# Mutating a nanobody against lactoylglutathione lyase

Our target is lactoylglutathione lyase from Eubacteriales: MRFSWCTLLVKDMDESLRFYQDVLGLEVDSRFSAMPGLEIAFLKTGETQLELVKNAGSQSVAAGDAVSWGFQVDSLDDALAMIREKDIPIYSGPFIDPTVKYFFIQDPNGLKIQLKQIIESPPSPPIKV

Our starting nanobody, numbered sequentially along its chain: EVQLVESGGGLVQPGGSLRLSCAASGRTGSISVIGWFRQAPGQEREFVALIFINLDKIDYSDSAKGRFTISRDNAKNTVYLQMNSLKPEDTGVYFCAAYVSGRNHRTYWGQGTQVTVSS

Here is the predicted structure of the unmutated complex.
């Protein structure tokens, strides 16, 4: 069993693509009209694809608060600086633990996005008795 | 591949009802969106009703809301459009369409079925 794709219904395709491309740095694989009034975009996220869907007439989208998507960053300090420069509100954090740093924002549809840096600590010296 | 065959069109008086069927065959397990479009003579094809299978969500055009109901019978791989309170402006060719998502995404169309609403 593989996690092959996820689908997000979006309020506005251009707005969501600007967020995922400019803020998260994701590459747009394709964008097309699947049917009159139905726009689809695929973004690369490694082995998994993110499918954004905009349907005609719908302006109300509720992503809910029970779901979050996590993206790994090389430097959380650089990510925080970029988020502040783009005037994007921080939803919560930053949180700092010995092995991770992370914070949360929201995409334009209200979906929680976690940005996380993994911190590899040097191996601890052996414990002496 | 996916094949779509519409049926149930016909001539009906204003205020009447019709039920359209769209039988899907082939590799139907990857369909993520399926629904109905219509085209009046000299007009562009327009959205009527969609089922977003992967989201368990239904959307209707403004002209269809309250009069039309889209539904699906998974056991028969068939999508229905129940059309009530039909008006002359509902006249046109009704098409079934299915979008298959994934790396080889593609949209399939049926041949259409004629609906004529006149007194």
């Amino acid at each position: 069993m593989r996690f092959s794709w996820c689908t997000l219904l979006v309020k506005d395709m251009d707005e969501s693509l600007r967020f995922y491309q400019d803020v998260l740095g994701l590459e747009v694989d394709s964008r097309f009209s699947a049917m009159p009034g139905l726009e689809i975009a695929f973004l690369k996220t490694g082995e998994t694809q993110l499918e954004l869907v905009k349907n005609a007439g719908s302006q109300s989208v509720a992503a809910g608060d029970a779901v979050s998507w996590g993206f790994q960053v090389d430097s959380l300090d650089d990510a925080l600086a970029m988020i502040r420069e783009k005037d994007i509100p921080i939803y919560s954090g930053p949180f700092i633990d010995p092995t991770v740093k992370y914070f949360f924002i929201q995409d334009p549809n209200g979906l929680k996005i976690q940005l996380k840096q993994i911190i590899e600590s040097p191996p601890s010296p052996p414990i002496k008795v | 591949e996916v094949q779509l065959v519409e049926s149930g069109g016909g001539l009906v008086q204003p205020g009447g009802s019709l039920r359209l069927s769209c039988a899907a065959s082939g590799r139907t397990g990857s369909i993520s969106v399926i629904g109905w479009f219509r085209q009046a003579p000299g007009q562009e094809r327009e959205f009527v009703a969609l089922i977003f299978i992967n989201l368990d969500k239904i959307d209707y055009s403004d002209s269809a809301k309250g009069r039309f109901t889209i539904s699906r019978d998974n056991a028969k791989n068939t999508v229905y459009l129940q059309m009530n309170s039909l008006k002359p402006e509902d006249t046109g060719v009704y098409f079934c369409a299915a979008y298959v998502s994934g790396r080889n995404h593609r949209t399939y169309w049926g041949q259409g079925t004629q609906v004529t609403v006149s007194s």

Every structure and every change in binding we discuss comes from prediction, not from measurement.

## Trial 1: Lys57Met/His105Ile

We begin with Lys57Met in CDR2 and His105Ile in CDR3, and the pair ranks about level with the starting design, our first reference. Isoleucine lies against the target's Phe32 and Phe42 just as histidine did, which suggests that this aromatic patch accepts a purely hydrocarbon partner. Methionine only grazes the target's Leu9, where lysine used to pack, and the binder's Tyr99 loses its hydrogen bond to the target's Glu51. We carry neither mutation forward.

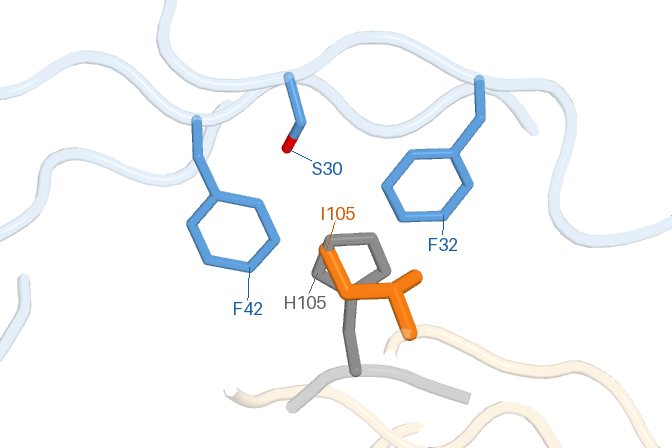
His105Ile beside the target's Phe32 and Phe42, with the old side chain in gray, the new one in orange and target residues in blue. Throughout, dashed lines are the polar contacts of just the one model drawn; the description keeps to bonds found in a majority of the models.

## Trial 2: Phe52Tyr/Leu55Phe

With Phe52Tyr/Leu55Phe, both in CDR2, predicted binding is stronger. Phenylalanine at 52 rested on the target's Leu38, Val53 and Asn55. Tyrosine trades Val53 for Leu9 and adds a hydrogen bond to the backbone of Ala56. At binder position 55, leucine reached only the target's Leu9, whereas the broader phenylalanine ring also covers Thr7 and Leu8. Either the extra packing or the new polar contact could be responsible. This design becomes the reference.

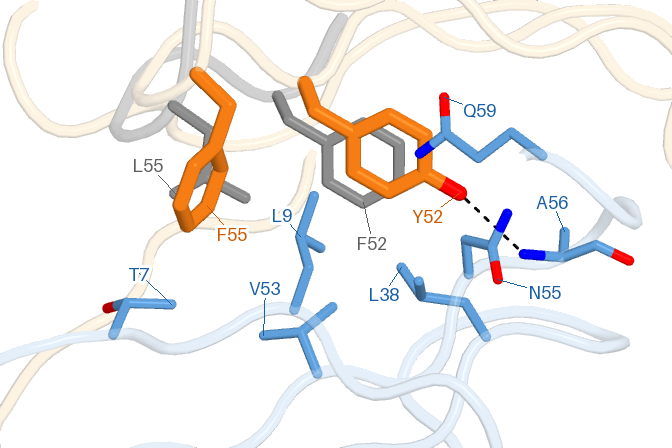
Phe52Tyr/Leu55Phe with the target's Thr7, Leu9, Leu38, Asn55 and Ala56.

## Trial 3: Val33Ile/Thr107Trp

Next come Val33Ile in CDR1 and Thr107Trp in CDR3, and the design ranks far lower. In the reference, the binder's Val33 touches the target's Leu38, while its Thr107 sits against Ala34 and Met35 and hydrogen-bonds to the Ala34 backbone. The mutant has no reliable pose, so we cannot read its contacts. Both side chains grow, tryptophan enormously, and crowding is a plausible explanation. We keep the reference.

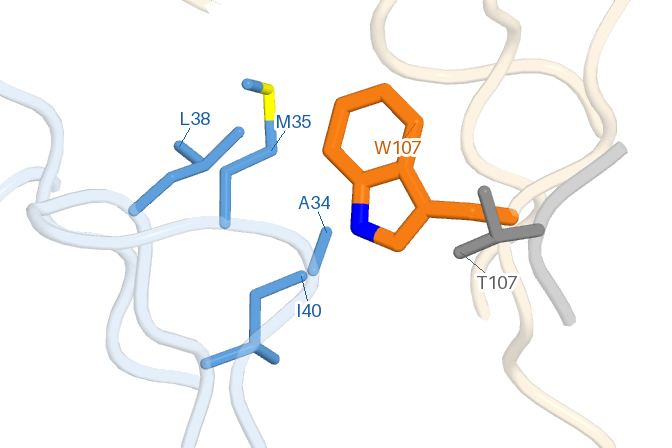
Thr107Trp near the target's Ala34 and Met35.

## Trial 4: Asp59Tyr

Asp59Tyr, in CDR2, is predicted to be tolerated, with no clear gain or loss. Aspartate hydrogen-bonds to the target's Asn55 and to the backbone of Gly57. Tyrosine gives up those bonds and lies across Asn55, Gly57 and Ser58 of the same loop, while the binder's Tyr52 moves its hydrogen bond to Asn55. Packing appears able to stand in for polar contacts here. We stay with aspartate.

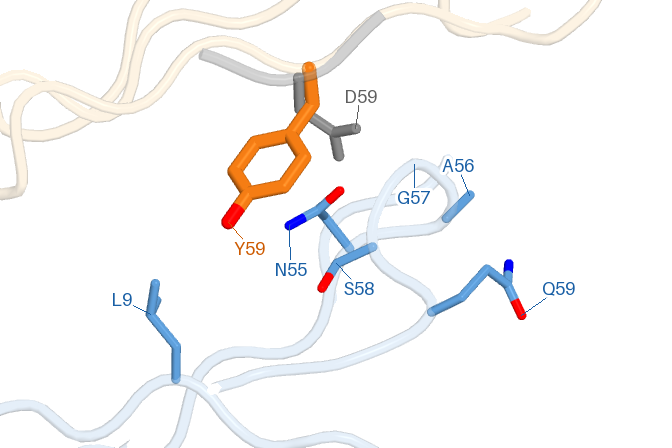
Asp59Tyr along the target's loop from Asn55 to Gln59.

## Trial 5: Tyr99Thr/Ser101Asp

When we make Tyr99Thr/Ser101Asp in CDR3, the modelled interface deteriorates. Notice how much the binder's Tyr99 does: it packs against the target's Phe32, Ala34 and Ile40 and hydrogen-bonds to Glu51. The short threonine retains only Ala34. Serine at 101 merely brushed the target's Trp5 and Glu51, and aspartate finds no lasting contact, perhaps because Glu51 repels it. A new salt bridge from the binder's Arg103 to the target's Asp29 does not rescue the pair, and we drop it.

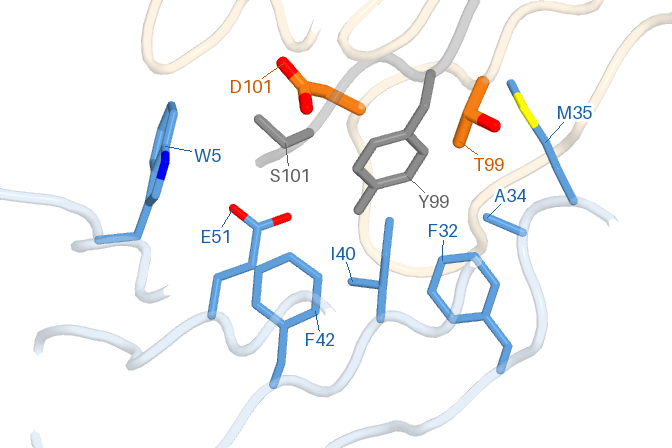
Tyr99Thr/Ser101Asp with the target's Trp5, Phe32, Ala34, Ile40 and Glu51.

## Trial 6: Val33Ala/Tyr99Met/Ser101Arg/Gly102Arg

The combination Val33Ala/Tyr99Met/Ser101Arg/Gly102Arg ranks lower than the reference. It shrinks the CDR1 side chain that meets the target's Leu38, removes the ring and hydroxyl of the binder's Tyr99, and puts long cationic chains where small residues skimmed the target's Trp5 and Glu51. Arginine might seem a natural partner for that glutamate, but no dependable pose emerges, and we cannot single out a cause. The reference stands.

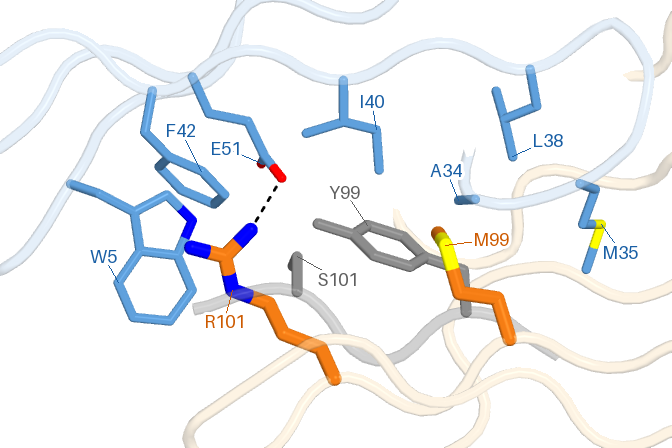
Tyr99Met/Ser101Arg near the target's Trp5, Ile40, Phe42 and Glu51.

## Trial 7: Tyr99Gln

Now we take Tyr99Gln alone, and predicted binding is weaker. Glutamine still reaches the target's Ala34 and Ile40, but it misses Phe32 and, although polar, makes no hydrogen bond to Glu51. The binder's His105 also loses touch with the target's Phe42. We can infer that this site favors what tyrosine combines: a flat ring for the hydrophobic residues, and a hydroxyl held far enough out to meet the acid. Tyrosine stays.

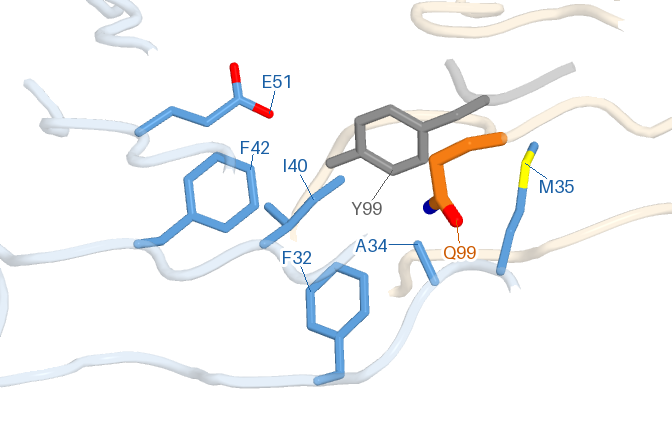
Tyr99Gln among the target's Phe32, Ala34, Ile40 and Glu51.

## Trial 8: Tyr52Asp

Tyr52Asp leaves the ranking essentially unchanged. Tyrosine packed against the target's Leu9, Leu38 and Asn55 and bonded to the Ala56 backbone, whereas aspartate makes only glancing contacts. Elsewhere, the binder's Tyr99 picks up the target's Leu38, and its Arg103 bonds to the backbone of the target's Glu47, which may compensate. So the ring at binder position 52 seems dispensable, despite all it touches. The reference does not change.

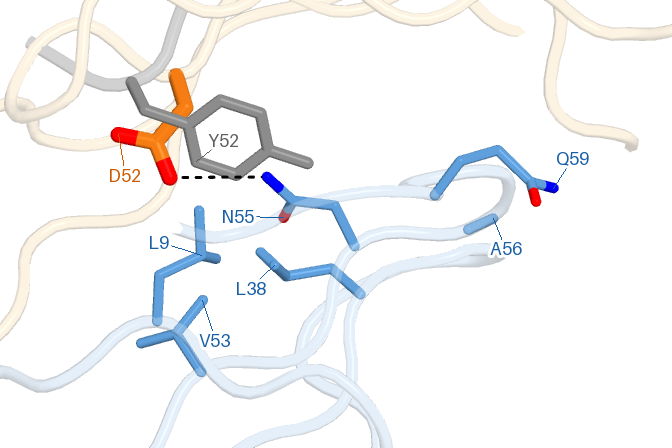
Tyr52Asp near the target's Leu9, Leu38, Val53 and Asn55.

## Trial 9: Tyr52Ile/Phe55Leu/Lys57Thr/Ile58Thr

Rewriting CDR2 with Tyr52Ile/Phe55Leu/Lys57Thr/Ile58Thr is predicted to be damaging. The binder's new Ile52 and Leu55 each hold only the target's Leu9, so the reach of the former rings to Thr7, Leu8, Leu38 and Asn55 is gone. Neither threonine engages the target, and the binder's Tyr99 loses its bond to the target's Glu51. Since shrinking position 52 was tolerated, the loss of Phe55 is a reasonable suspect, though it is not isolated. We discard the set.

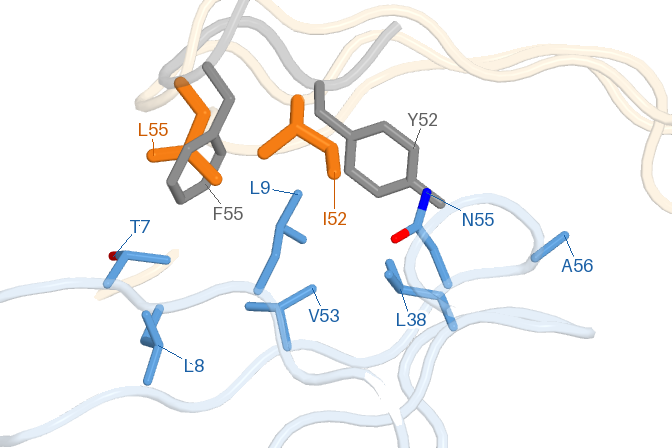
Tyr52Ile/Phe55Leu with the target's Thr7, Leu8, Leu9, Leu38 and Asn55.

## Trial 10: Val33Ile

On its own, Val33Ile ranks higher. Isoleucine meets the target's Leu38, as valine did, and its extra carbon may fill that hydrophobic contact more snugly. The surroundings also adjust: the binder's Phe47 and Leu50 settle against the target's Asn55 as its Tyr52 withdraws, and its Asp59 bonds to the target's Ser58. This is our new reference. Looking back, the result points to Thr107Trp as the likely problem in trial 3.

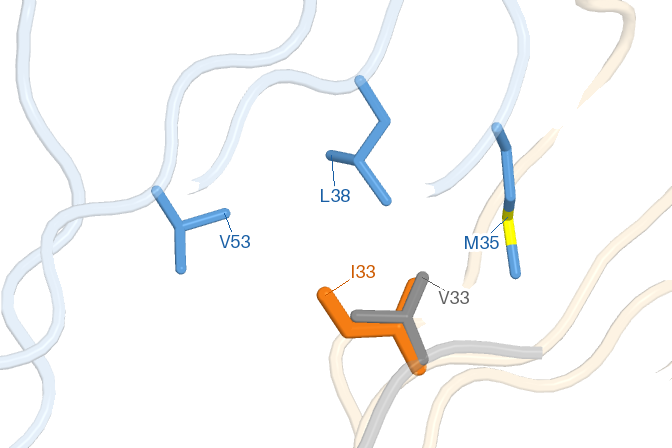
Val33Ile beside the target's Met35, Leu38 and Val53.

## Trial 11: Ala97Met

Ala97Met, at the base of CDR3, makes predicted binding much weaker. The alanine methyl group packs against the target's Met35, and with methionine in its place we get no trustworthy pose. Both residues are hydrophobic, so the likely issue is size: the target's methionine may already fill the available space. We keep alanine.

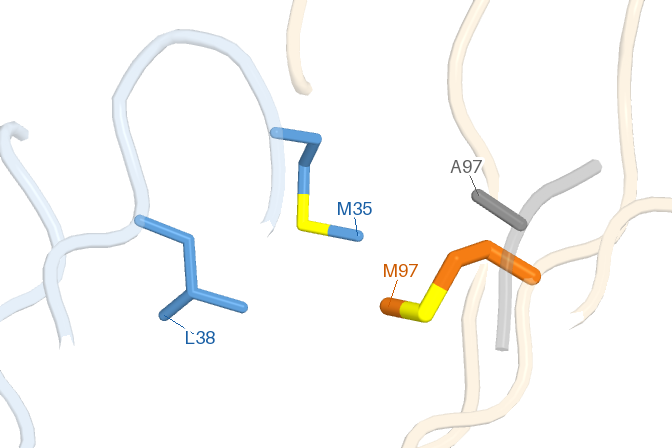
Ala97Met near the target's Met35 and Leu38.

## Trial 12: Gly102Val

With Gly102Val in CDR3, the modelled interface deteriorates. Glycine only skims the target's Trp5, Phe42 and Glu51, and valine makes no persistent contact. But look next door. In the current reference, the binder's Ser101 packs on the target's Trp5 and hydrogen-bonds to Glu51, and both interactions disappear. Glycine probably permits a loop shape that a branched residue disfavors, and we retain it.

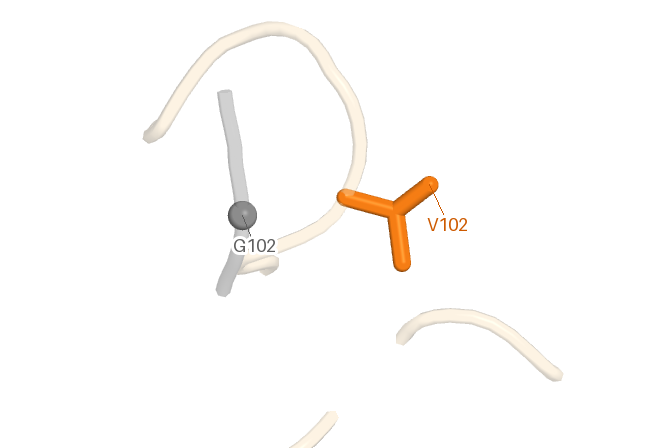
Gly102Val, with the old binder laid onto the new pose and no target residue close enough to draw.

## Trial 13: Ser30Gly/Tyr52Leu/Ile58Thr/Arg106Gly

Ser30Gly/Tyr52Leu/Ile58Thr/Arg106Gly, spread over all three CDRs, is predicted to be advantageous. Binder positions 30, 58 and 106 have no stable contact with the target before or after. At 52, tyrosine on the target's Leu9 gives way to leucine on Asn55. The binder's Asp59 releases the target's Ser58, packs against Ala56 and bonds to the backbones of Ala56 and Gly57. That closer grip may help, as might altered loop flexibility, but no one mutation earns the credit. All four enter the reference.

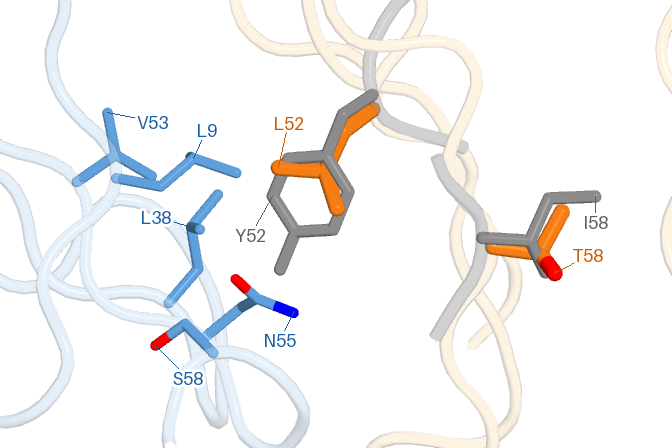
Tyr52Leu/Ile58Thr with the target's Leu9, Leu38, Asn55 and Ser58.

## Trial 14: Ile33Thr/Ile34Leu/Leu52Phe/Ser101Arg

For Ile33Thr/Ile34Leu/Leu52Phe/Ser101Arg, the ranking falls sharply. Yet the contacts look attractive. Arginine keeps serine's packing on the target's Trp5, forms a salt bridge with Glu51 and bonds to Thr7. Phenylalanine adds the target's Leu38 to Asn55, threonine still touches Leu38, and binder position 34 stays out of contact. Against that, the binder's Tyr99 loses its bond to Glu51, possibly displaced by arginine, and threonine is a more polar partner for a leucine. The contacts do not fully explain so large a drop. We keep the reference.

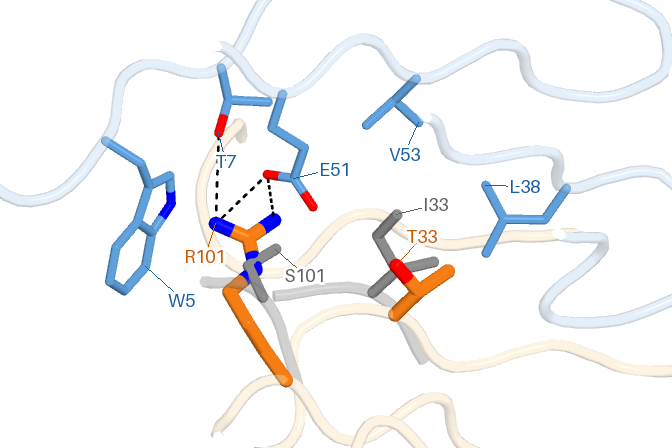
Ser101Arg and Ile33Thr with the target's Trp5, Thr7, Leu38 and Glu51.

## Trial 15: Asp59Ala/Tyr99Asp

Asp59Ala/Tyr99Asp is predicted to be severely damaging. Alanine in CDR2 cannot make aspartate's hydrogen bonds to the target's Asn55, Ala56 and Gly57. In CDR3, aspartate scarcely reaches the hydrophobic surface that tyrosine covered, and it brings negative charge toward the target's Glu51. The binder's Ser101 and Arg103 lose contacts as well. Two separate patches are disturbed together, so we cannot divide the cost between them, and neither mutation is kept.

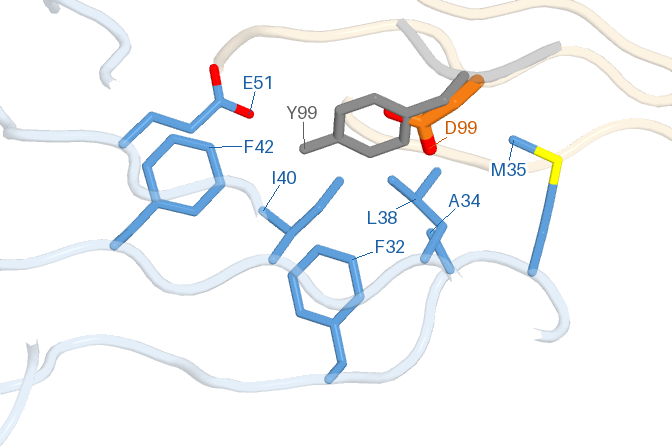
Tyr99Asp among the target's Phe32, Ala34, Ile40 and Glu51.

## Trial 16: Leu52Ile/Ala97Ser/Gly102Ala/Thr107Ala

Each change in Leu52Ile/Ala97Ser/Gly102Ala/Thr107Ala is chemically modest, but predicted binding is weaker. Isoleucine contacts the target's Leu9 instead of Asn55. The binder's Ser97 and Ala107 still touch the target's Met35, and Ala107 bonds to Ala34 through its backbone, though it lacks threonine's hydroxyl. Alanine at 102 packs on the target's Trp5 but loses the backbone hydrogen bond that glycine makes to Glu51 in this reference. The binder's Asp59 and Arg103 also shed bonds. Small losses may be adding up, and the reference stands.

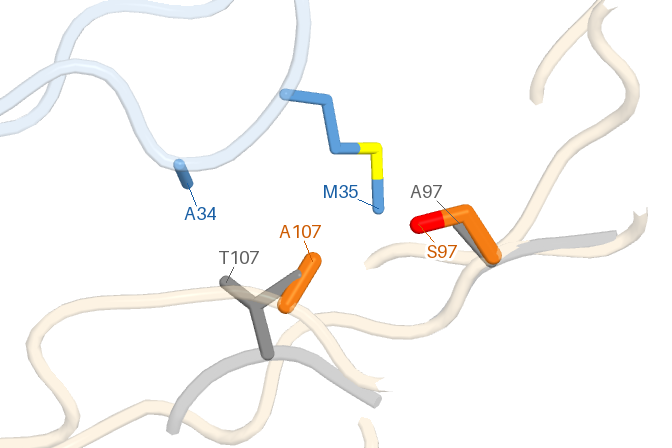
Thr107Ala and Ala97Ser beside the target's Ala34 and Met35.

## Trial 17: Leu52Tyr/Ala97Pro/Tyr99Ser/Ser101Arg

Leu52Tyr/Ala97Pro/Tyr99Ser/Ser101Arg ranks far below the reference. The pose shifts, and the binder's Asp59 loses its backbone bonds to the target's Ala56 and Gly57. The new tyrosine packs on the target's Leu9 and bonds to Asn55, proline keeps the Met35 contact, and arginine touches Trp5 and Phe42 while forming a salt bridge with Glu51. Serine at 99, however, leaves tyrosine's hydrophobic site nearly empty. The salt bridge apparently cannot offset the combined disruption, and we drop these mutations.

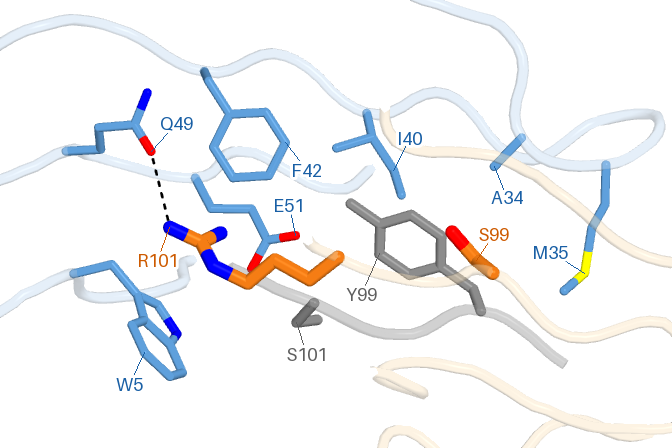
Tyr99Ser/Ser101Arg with the target's Trp5, Ile40, Phe42 and Glu51.

## The final design

Our best design is the reference from trial 13: EVQLVESGGGLVQPGGSLRLSCAASGRTGGISIIGWFRQAPGQEREFVALILINFDKTDYSDSAKGRFTISRDNAKNTVYLQMNSLKPEDTGVYFCAAYVSGRNHGTYWGQGTQVTVSS

Relative to the start, it carries Ser30Gly/Val33Ile/Phe52Leu/Leu55Phe/Ile58Thr/Arg106Gly. It ranks far higher than the starting nanobody, and its predicted interface is moderately confident.

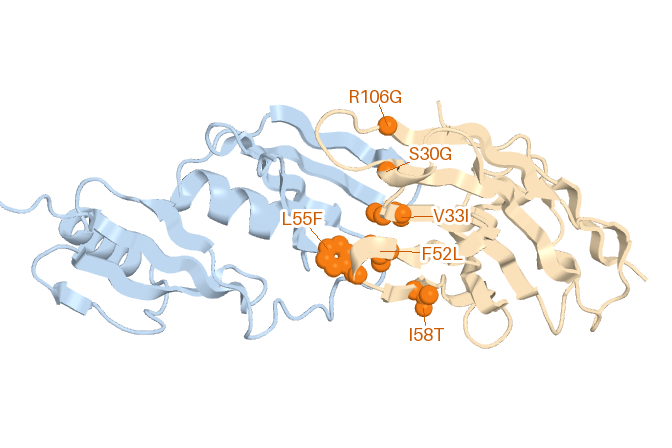
The final complex, with the target in pale blue, the binder in pale orange and side chains that differ from the start as orange spheres.

## What this target wants from a binder

The predictions favor tyrosine at binder position 99, covering the target's Phe32, Ala34 and Ile40 while bonding to Glu51. Every design that replaces it ranks lower. Beside it, they favor the small Ser101 and Gly102, which also bond to Glu51. The binder's Arg103 reaches the target's Ser4, Glu47 and Gln49, and its His105 covers Phe32 and Phe42, where isoleucine also appears acceptable.

Around the target's Met35, the models prefer the binder's compact Ala97 and Thr107, flanked by its framework residues Phe37 and Trp109. Isoleucine at binder position 33 suits the target's Leu38, and the higher-ranking designs place phenylalanine at 55 over the target's Thr7 and Leu9. The binder's Asp59 holds the target's loop from Asn55 to Gly57, although tyrosine is tolerated there. Position 52 seems more permissive, with no need for a ring.

The predictions argue against bulk at binder position 97 and probably 107, against branching at 102, and against giving up the ring at 99. Arginine at 101 appears only in lower-ranking combinations, so its salt bridge is no assurance of stronger predicted binding. What the models favor overall is close hydrophobic packing, with small residues wherever the loops need room to place their hydrogen bonds.